Nanobody design against a lactococcin 972 family bacteriocin

The target is a lactococcin 972 family bacteriocin from Actinomycetes.

Target sequence: MVVAVGLLAGAQVGAAGAWESAGMRTQYPSAGGTWEYGYYNLYLRSYYTVNKCHGSTVSKKIHGAYEKVARSIDTRGGKKSIAEIWTLNSPGLDGQYHYRVC

Starting nanobody, numbered sequentially along the chain: EVQLVESGGGLVQAGGSLRLFCAASGFTYDGYIDAWLRQAPGKRREWVATIDTDGNTNYADSVKDRFTISRDNAKNTVSLQMNSLKPEDTAIYFCAREILDTRLRPSEEDYYWGQGTQVTVSS

All structures and binding changes here come from a computational model that assesses predicted interfaces; none is measured.

Trial 1. What follows from changing the binder's alanine 35 to lysine and alanine 96 to threonine? Ala35 rests against target Leu88, while Ala96 grazes target Trp86 and Leu88.

Prediction: Binding is greatly reduced, and no reliable pose emerges. A long, charged lysine probably fits poorly against leucine, though threonine may contribute. The starting design remains the incumbent, the best so far, on which trials build until it is beaten.

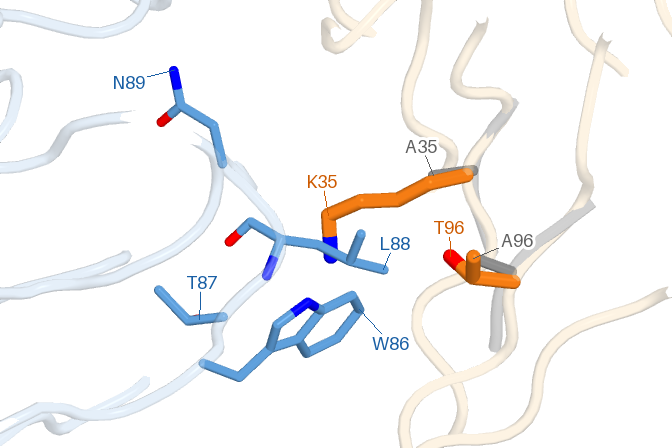
Alanine 35 to lysine and alanine 96 to threonine, with old side chains gray, new ones orange, and target Trp86 and Leu88 blue. Dashes in these pictures mark polar contacts in a single prediction; the text goes by what most predictions agree on, which may be fewer bonds.

Trial 2. What if we change alanine 35 to serine, aspartate 54 to threonine, aspartate 110 to proline and tyrosine 111 to phenylalanine? Binder Ala35 meets target Leu88, Asp54 has no regular partner, Asp110 forms a salt bridge with target Lys68, and Tyr111 lies against target Trp86.

Prediction: Binding is sharply reduced, with the pose uncertain. Proline cannot keep the salt bridge, which is one possible cost.

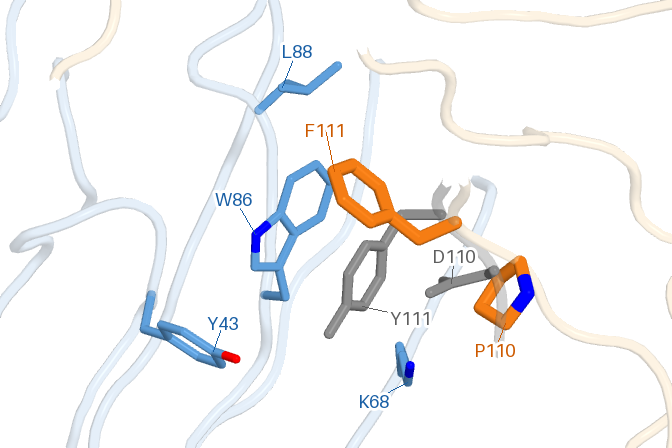
Aspartate 110 to proline and tyrosine 111 to phenylalanine, with target Lys68 and Trp86.

Trial 3. How does the binder fare with glutamate 98 to tyrosine and tyrosine 111 to phenylalanine? In its CDR3 loop, Glu98 pairs with target Lys60, touches target Leu88 and hydrogen-bonds to that residue's backbone; Tyr111 meets target Trp86.

Prediction: No dependable pose is found, and binding is much reduced. A neutral ring is probably a poor substitute for the carboxylate facing a lysine.

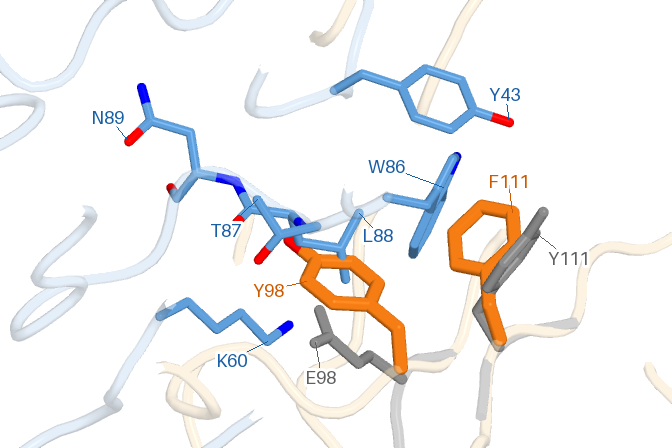
Glutamate 98 to tyrosine and tyrosine 111 to phenylalanine, with target Lys60, Trp86 and Leu88.

Trial 4. What about aspartate 52 to leucine with tyrosine 111 to phenylalanine? Binder Asp52, in CDR2, sits against target Pro91, and Tyr111 against target Trp86.

Prediction: Binding is reduced. The binder cannot be placed reliably, so contacts offer no explanation.

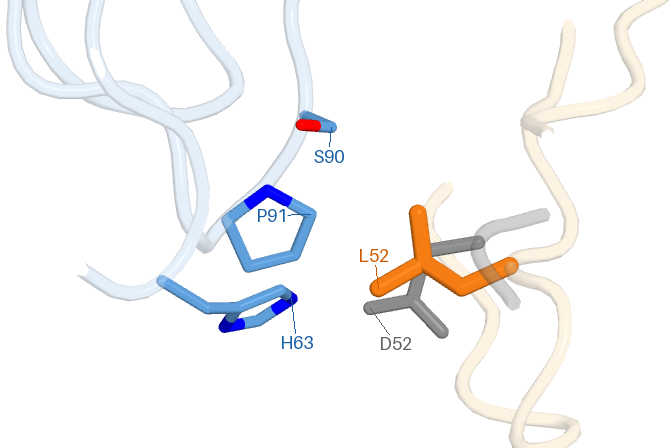
Aspartate 52 to leucine, with target His63, Ser90 and Pro91.

Trial 5. How does CDR3 respond to threonine 102 to isoleucine, proline 106 to glycine, aspartate 110 to asparagine and tyrosine 111 to phenylalanine? Binder Thr102, Asp110 and Tyr111 contact target Tyr66, Lys68 and Trp86 respectively; Pro106 has no lasting contact.

Prediction: The result is reduced binding and an unresolved pose. Neutralizing the aspartate or loosening the loop with glycine could be responsible.

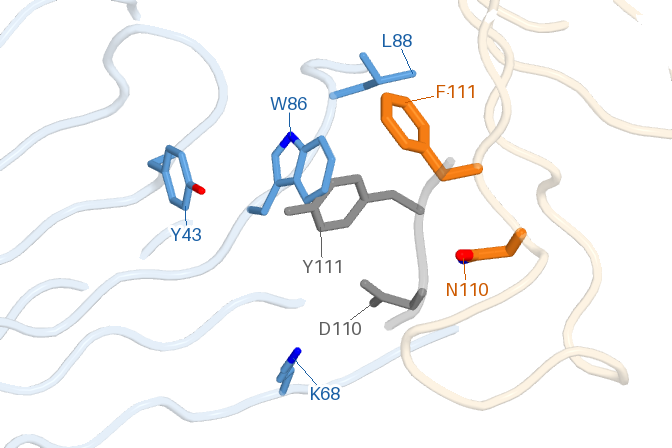
Aspartate 110 to asparagine and tyrosine 111 to phenylalanine, with target Lys68 and Trp86.

Trial 6. What comes of aspartate 34 to phenylalanine, glutamate 98 to tryptophan, leucine 100 to tryptophan and threonine 102 to lysine? Binder Asp34 skims target Leu88, Glu98 engages target Lys60 and Leu88, Leu100 meets target Ile62 and Tyr66, and Thr102 shares that tyrosine.

Prediction: Binding is greatly reduced, with no trustworthy placement. The large rings may crowd the interface, and tryptophan cannot supply glutamate's charge.

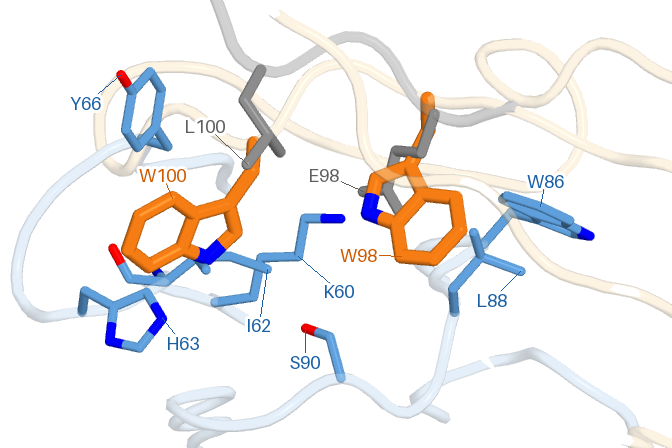
Glutamate 98 to tryptophan and leucine 100 to tryptophan, with target Lys60, Ile62, Tyr66 and Leu88.

Trial 7. What if glutamate 98 to tyrosine accompanies tyrosine 111 to isoleucine? The glutamate engages target Lys60 and Leu88, and the original tyrosine target Trp86.

Prediction: Again binding is much reduced and the pose unclear. The replacement shared with trial 3 casts suspicion on losing glutamate, without isolating it.

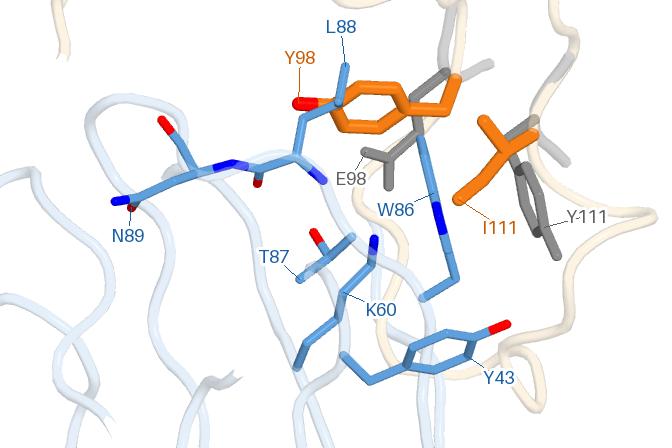
Glutamate 98 to tyrosine and tyrosine 111 to isoleucine, with target Lys60, Trp86 and Leu88.

Trial 8. What happens with asparagine 58 to arginine and tyrosine 111 to arginine? Binder Asn58, in CDR2, touches target Trp19, and Tyr111 touches target Trp86.

Prediction: Binding is greatly improved, and this becomes the incumbent. Binder Arg58 hydrogen-bonds to target Asn89 and the Ser90 backbone while lying along target Ser90 and Pro91. Binder Arg111 keeps the tryptophan contact, despite the like charge of target Lys68 nearby. Binder Thr50, Asn56 and Trp113 gain contacts with target Asn89, Pro91 and Leu42 respectively, while binder Arg44 leaves target Asn41. Arginine's reach and hydrogen-bond donors plausibly suit the target loop around Ser90, although either replacement could contribute.

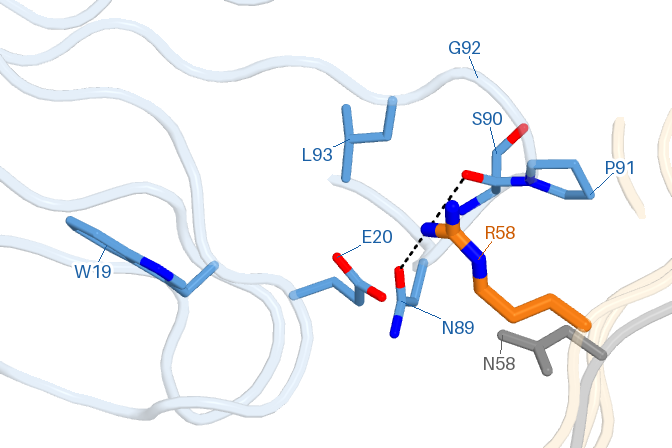
Asparagine 58 to arginine, with target Trp19, Asn89, Ser90 and Pro91.

Trial 9. What do alanine 35 to leucine, leucine 100 to histidine, aspartate 110 to tyrosine and arginine 111 to glutamine do together? Binder Ala35, Asp110 and Arg111 contact target Leu88, Lys68 and Trp86 respectively; Leu100 now only brushes target Lys60.

Prediction: Binding is sharply reduced. In a different pose, binder His100 meets target Ala22, Tyr39 and Tyr40 and hydrogen-bonds to the target's Asn41 backbone. Binder Tyr110 and Gln111 move to target Trp19, and Leu35 scarcely reaches target Leu88. These contacts apparently cannot make up for the earlier arrangement.

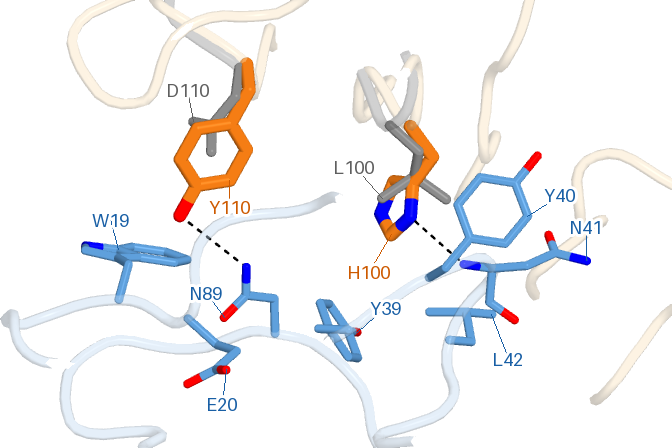
Leucine 100 to histidine and aspartate 110 to tyrosine, with target Trp19, Tyr39, Tyr40 and Asn41.

Trial 10. What about isoleucine 33 to leucine, aspartate 52 to tyrosine, glutamate 98 to tryptophan and leucine 100 to threonine? Binder Ile33 meets target Leu88 and Ser90; Asp52 meets target Pro91; Glu98 engages target Lys60, Trp86 and Leu88; Leu100 grazes that lysine.

Prediction: Binding is greatly reduced, without a settled pose. Losing the glutamate's salt bridge is again a plausible cause.

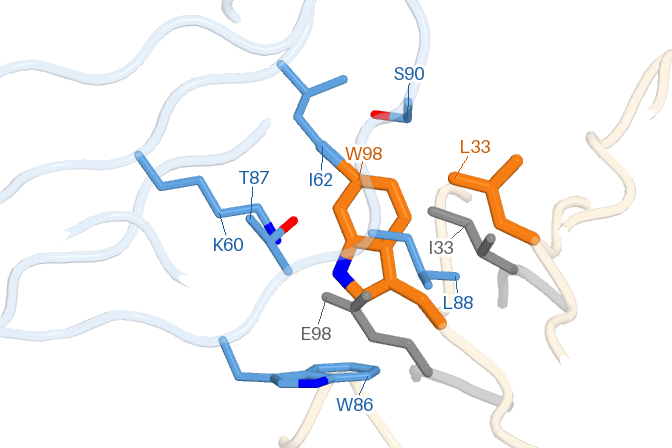
Isoleucine 33 to leucine and glutamate 98 to tryptophan, with target Lys60, Leu88 and Ser90.

Trial 11. What follows from threonine 57 to serine and arginine 111 to tyrosine? Binder Thr57 skims target Pro91; Arg111 lies against target Trp86, near target Lys68.

Prediction: The pair leaves binding reduced. Binder Tyr111 still meets target Trp86, but Ser57 has no stable partner and binder Trp113 loses target Leu42. Arginine at 111 may therefore have contributed in trial 8.

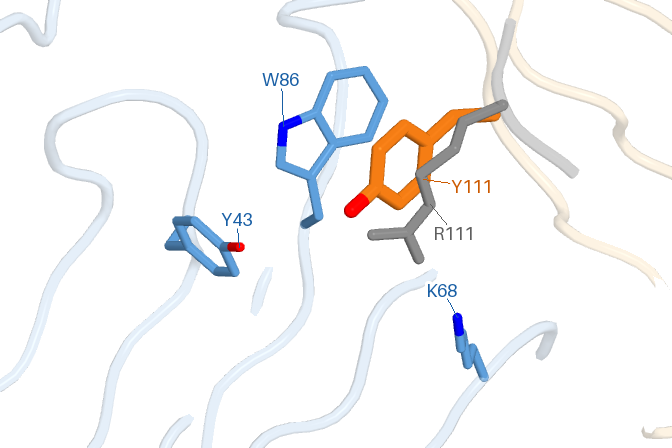
Arginine 111 to tyrosine, with target Tyr43, Lys68 and Trp86.

Trial 12. How does the binder fare with aspartate 52 to tryptophan and arginine 111 to phenylalanine? The original residues touch target Pro91 and Trp86 respectively.

Prediction: Binding is much reduced, and no convincing pose appears. Tryptophan may be too bulky beside the target loop, and losing arginine may add to the cost.

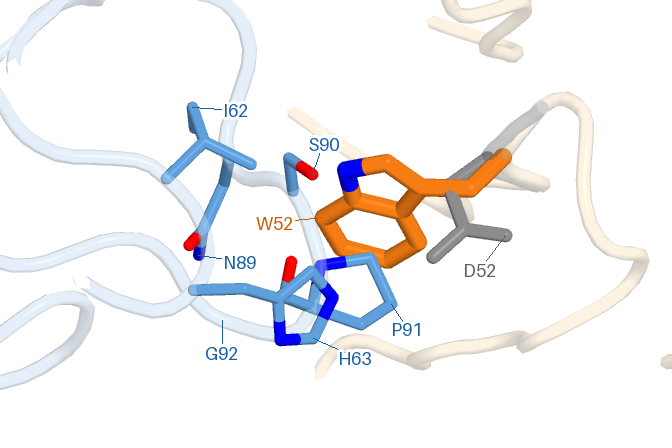
Aspartate 52 to tryptophan, with target His63, Ser90 and Pro91.

Trial 13. What if we combine isoleucine 33 to asparagine, threonine 57 to asparagine, arginine 58 to lysine and leucine 100 to phenylalanine? Binder Ile33 meets target Leu88 and Ser90, and Arg58 hydrogen-bonds to target Asn89 and Ser90. Binder Thr57 and Leu100 brush target Pro91 and Lys60 respectively.

Prediction: Binding is reduced. Binder Lys58 preserves the hydrogen bonds, and Asn57 and Phe100 remain marginal, but Asn33 hardly reaches its partners. Poorer hydrophobic packing against target Leu88 is a reasonable guess.

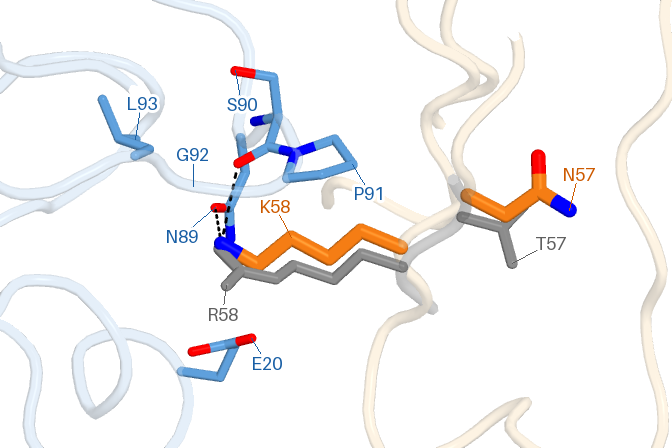
Threonine 57 to asparagine and arginine 58 to lysine, with target Asn89, Ser90 and Pro91.

Trial 14. What comes of isoleucine 33 to leucine, asparagine 56 to arginine, leucine 100 to isoleucine and threonine 102 to proline? Binder Ile33 meets target Leu88 and Ser90, Asn56 meets target Pro91, Leu100 grazes target Lys60, and Thr102 now lacks a regular partner.

Prediction: Binding is improved, and all four replacements enter the incumbent. Binder Arg56 reaches target His63 as well as Pro91, and Ile100 settles against target Ile62 and Tyr66. Binder Leu33 keeps the same partners, Pro102 has none, and Asp52 loses target Pro91. Wider coverage, including a branched hydrocarbon on a hydrophobic patch, may explain the gain.

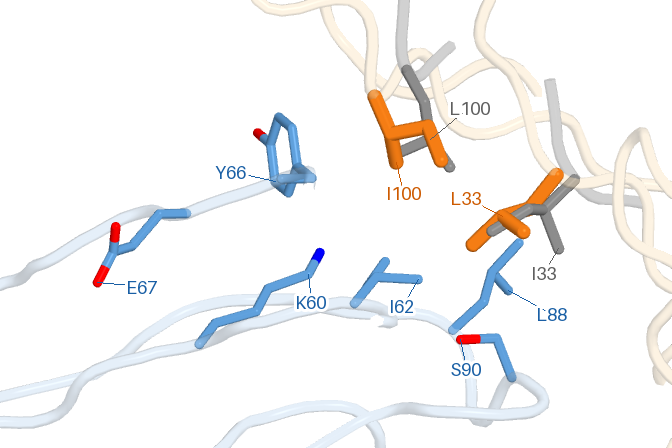
Isoleucine 33 to leucine and leucine 100 to isoleucine, with target Ile62, Tyr66, Leu88 and Ser90.

Trial 15. What happens with threonine 57 to leucine and arginine 58 to phenylalanine? Binder Thr57 brushes target Pro91, while Arg58 engages target Asn89, Ser90 and Pro91.

Prediction: Binding is sharply reduced. Binder Phe58 retains only the proline contact, and Leu57 finds no lasting partner. The ring's inability to replace arginine's hydrogen bonds is the likely reason.

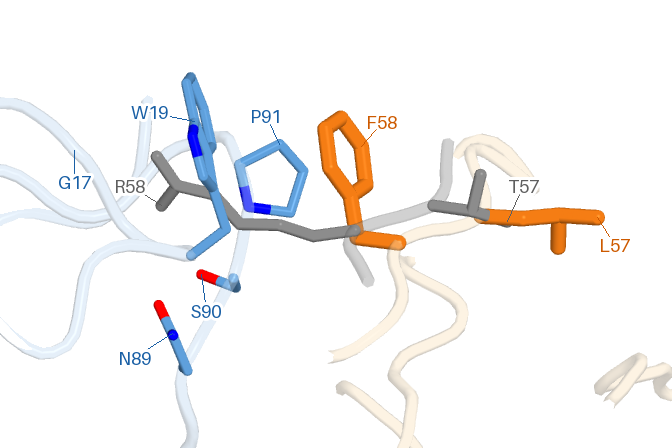
Threonine 57 to leucine and arginine 58 to phenylalanine, with target Asn89, Ser90 and Pro91.

Trial 16. What about arginine 58 to glycine and arginine 111 to leucine? The former lies along target Asn89 to Pro91, the latter against target Trp86.

Prediction: Greatly reduced binding comes with an uncertain pose. Glycine has no side chain to reach the loop, which probably accounts for part of the loss.

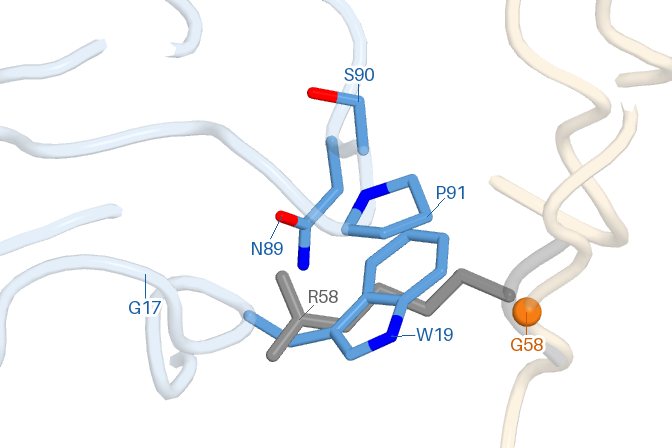
Arginine 58 to glycine, with target Asn89, Ser90 and Pro91.

Trial 17. What do threonine 57 to tryptophan and arginine 111 to valine do? The threonine skims target Pro91, and the arginine meets target Trp86.

Prediction: Binding is reduced, and the pose shifts. Binder Val111 still touches target Trp86, Trp57 has no consistent contact, and Trp47 gains target Leu42. Binder Arg58 loses its hydrogen bond to the target's Ser90 backbone, perhaps the price of the shift.

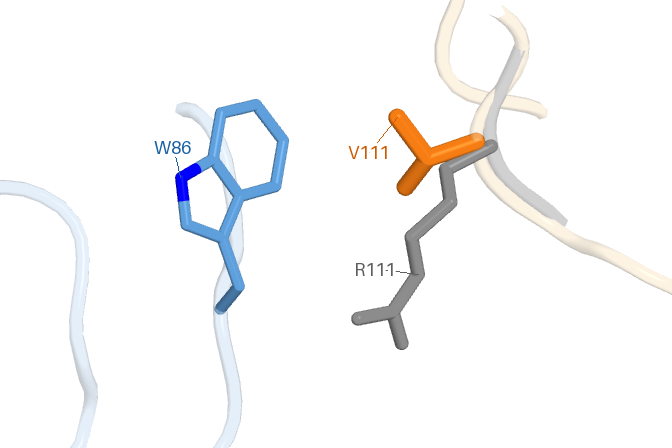
Arginine 111 to valine, with target Trp86.

Trial 18. How does CDR3 respond to isoleucine 100 to leucine and arginine 111 to proline? Binder Ile100 covers target Ile62 and Tyr66, and Arg111 meets target Trp86.

Prediction: Binding is much reduced. Binder Leu100 keeps only target Ile62, while Pro111 retains target Trp86. Binder Glu109 gains target Lys68, but Glu98 no longer nestles against target Trp86 and Leu88. Proline may distort the loop, compounding the thinner packing at 100.

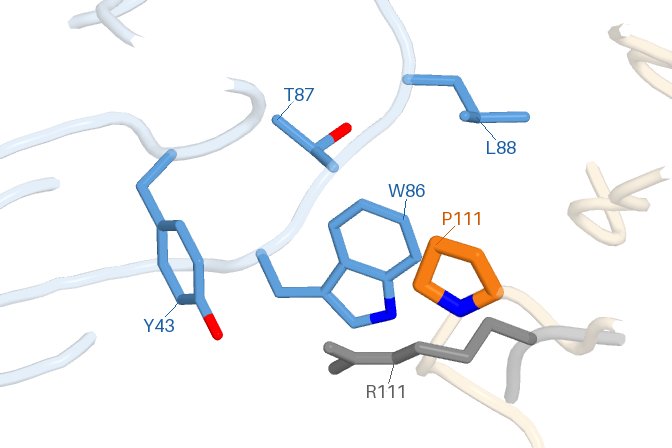
Arginine 111 to proline, with target Trp86 and Leu88.

Trial 19. What if we change leucine 33 to isoleucine and arginine 111 to tyrosine? Binder Leu33 touches target Leu88 and Ser90, and Arg111 touches target Trp86.

Prediction: Binding is greatly reduced. Both positions keep their partners, and binder Ile33 even adds target Ile62, so the contacts do not explain the result.

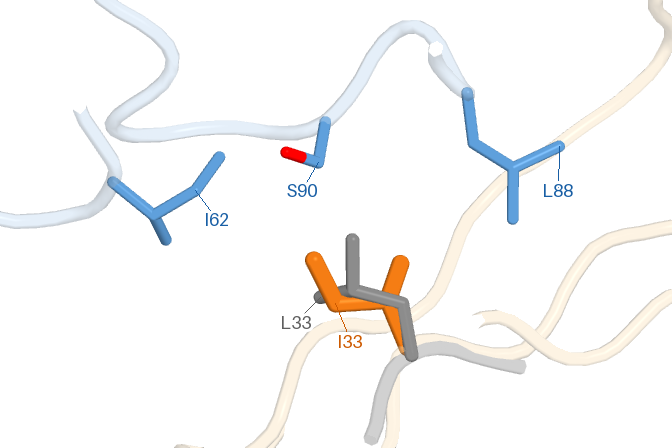
Leucine 33 to isoleucine, with target Ile62, Leu88 and Ser90.

The best design overall is that of trial 14, carrying Leu33, Arg56, Arg58, Ile100, Pro102 and Arg111. Its predicted binding is greatly improved over the start, and its interface is modelled with moderate confidence.

Final sequence: EVQLVESGGGLVQAGGSLRLFCAASGFTYDGYLDAWLRQAPGKRREWVATIDTDGRTRYADSVKDRFTISRDNAKNTVSLQMNSLKPEDTAIYFCAREIIDPRLRPSEEDRYWGQGTQVTVSS

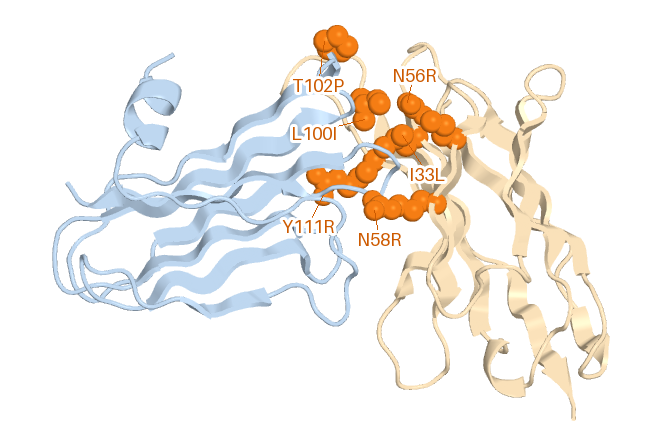
The final complex, with the target pale blue, the binder pale orange, and side chains that differ from the start as orange spheres.

Every trial combined replacements, so the preferences of single positions are inferences. The predictions favor a long hydrogen-bond donor, particularly arginine, at binder position 58, facing target Asn89 and Ser90. They favor keeping binder Glu98 and Asp110 as acidic partners for target Lys60 and Lys68. Arginine also appears preferred at 111 against target Trp86, although other side chains make that contact and its advantage remains unexplained.

Around these positions, the favored binder places leucine at 33 and a small alanine at 35 against target Leu88, isoleucine at 100 against target Ile62 and Tyr66, and a far-reaching arginine at 56 beside target His63 and Pro91. Its framework Leu37, Trp47 and Trp113 add packing but were never varied. The predictions argue against combinations that put aromatic rings at 98, bulky residues at 35 or 52, or side chains unable to donate hydrogen bonds at 58, and against those that remove the charge at 110 or 111.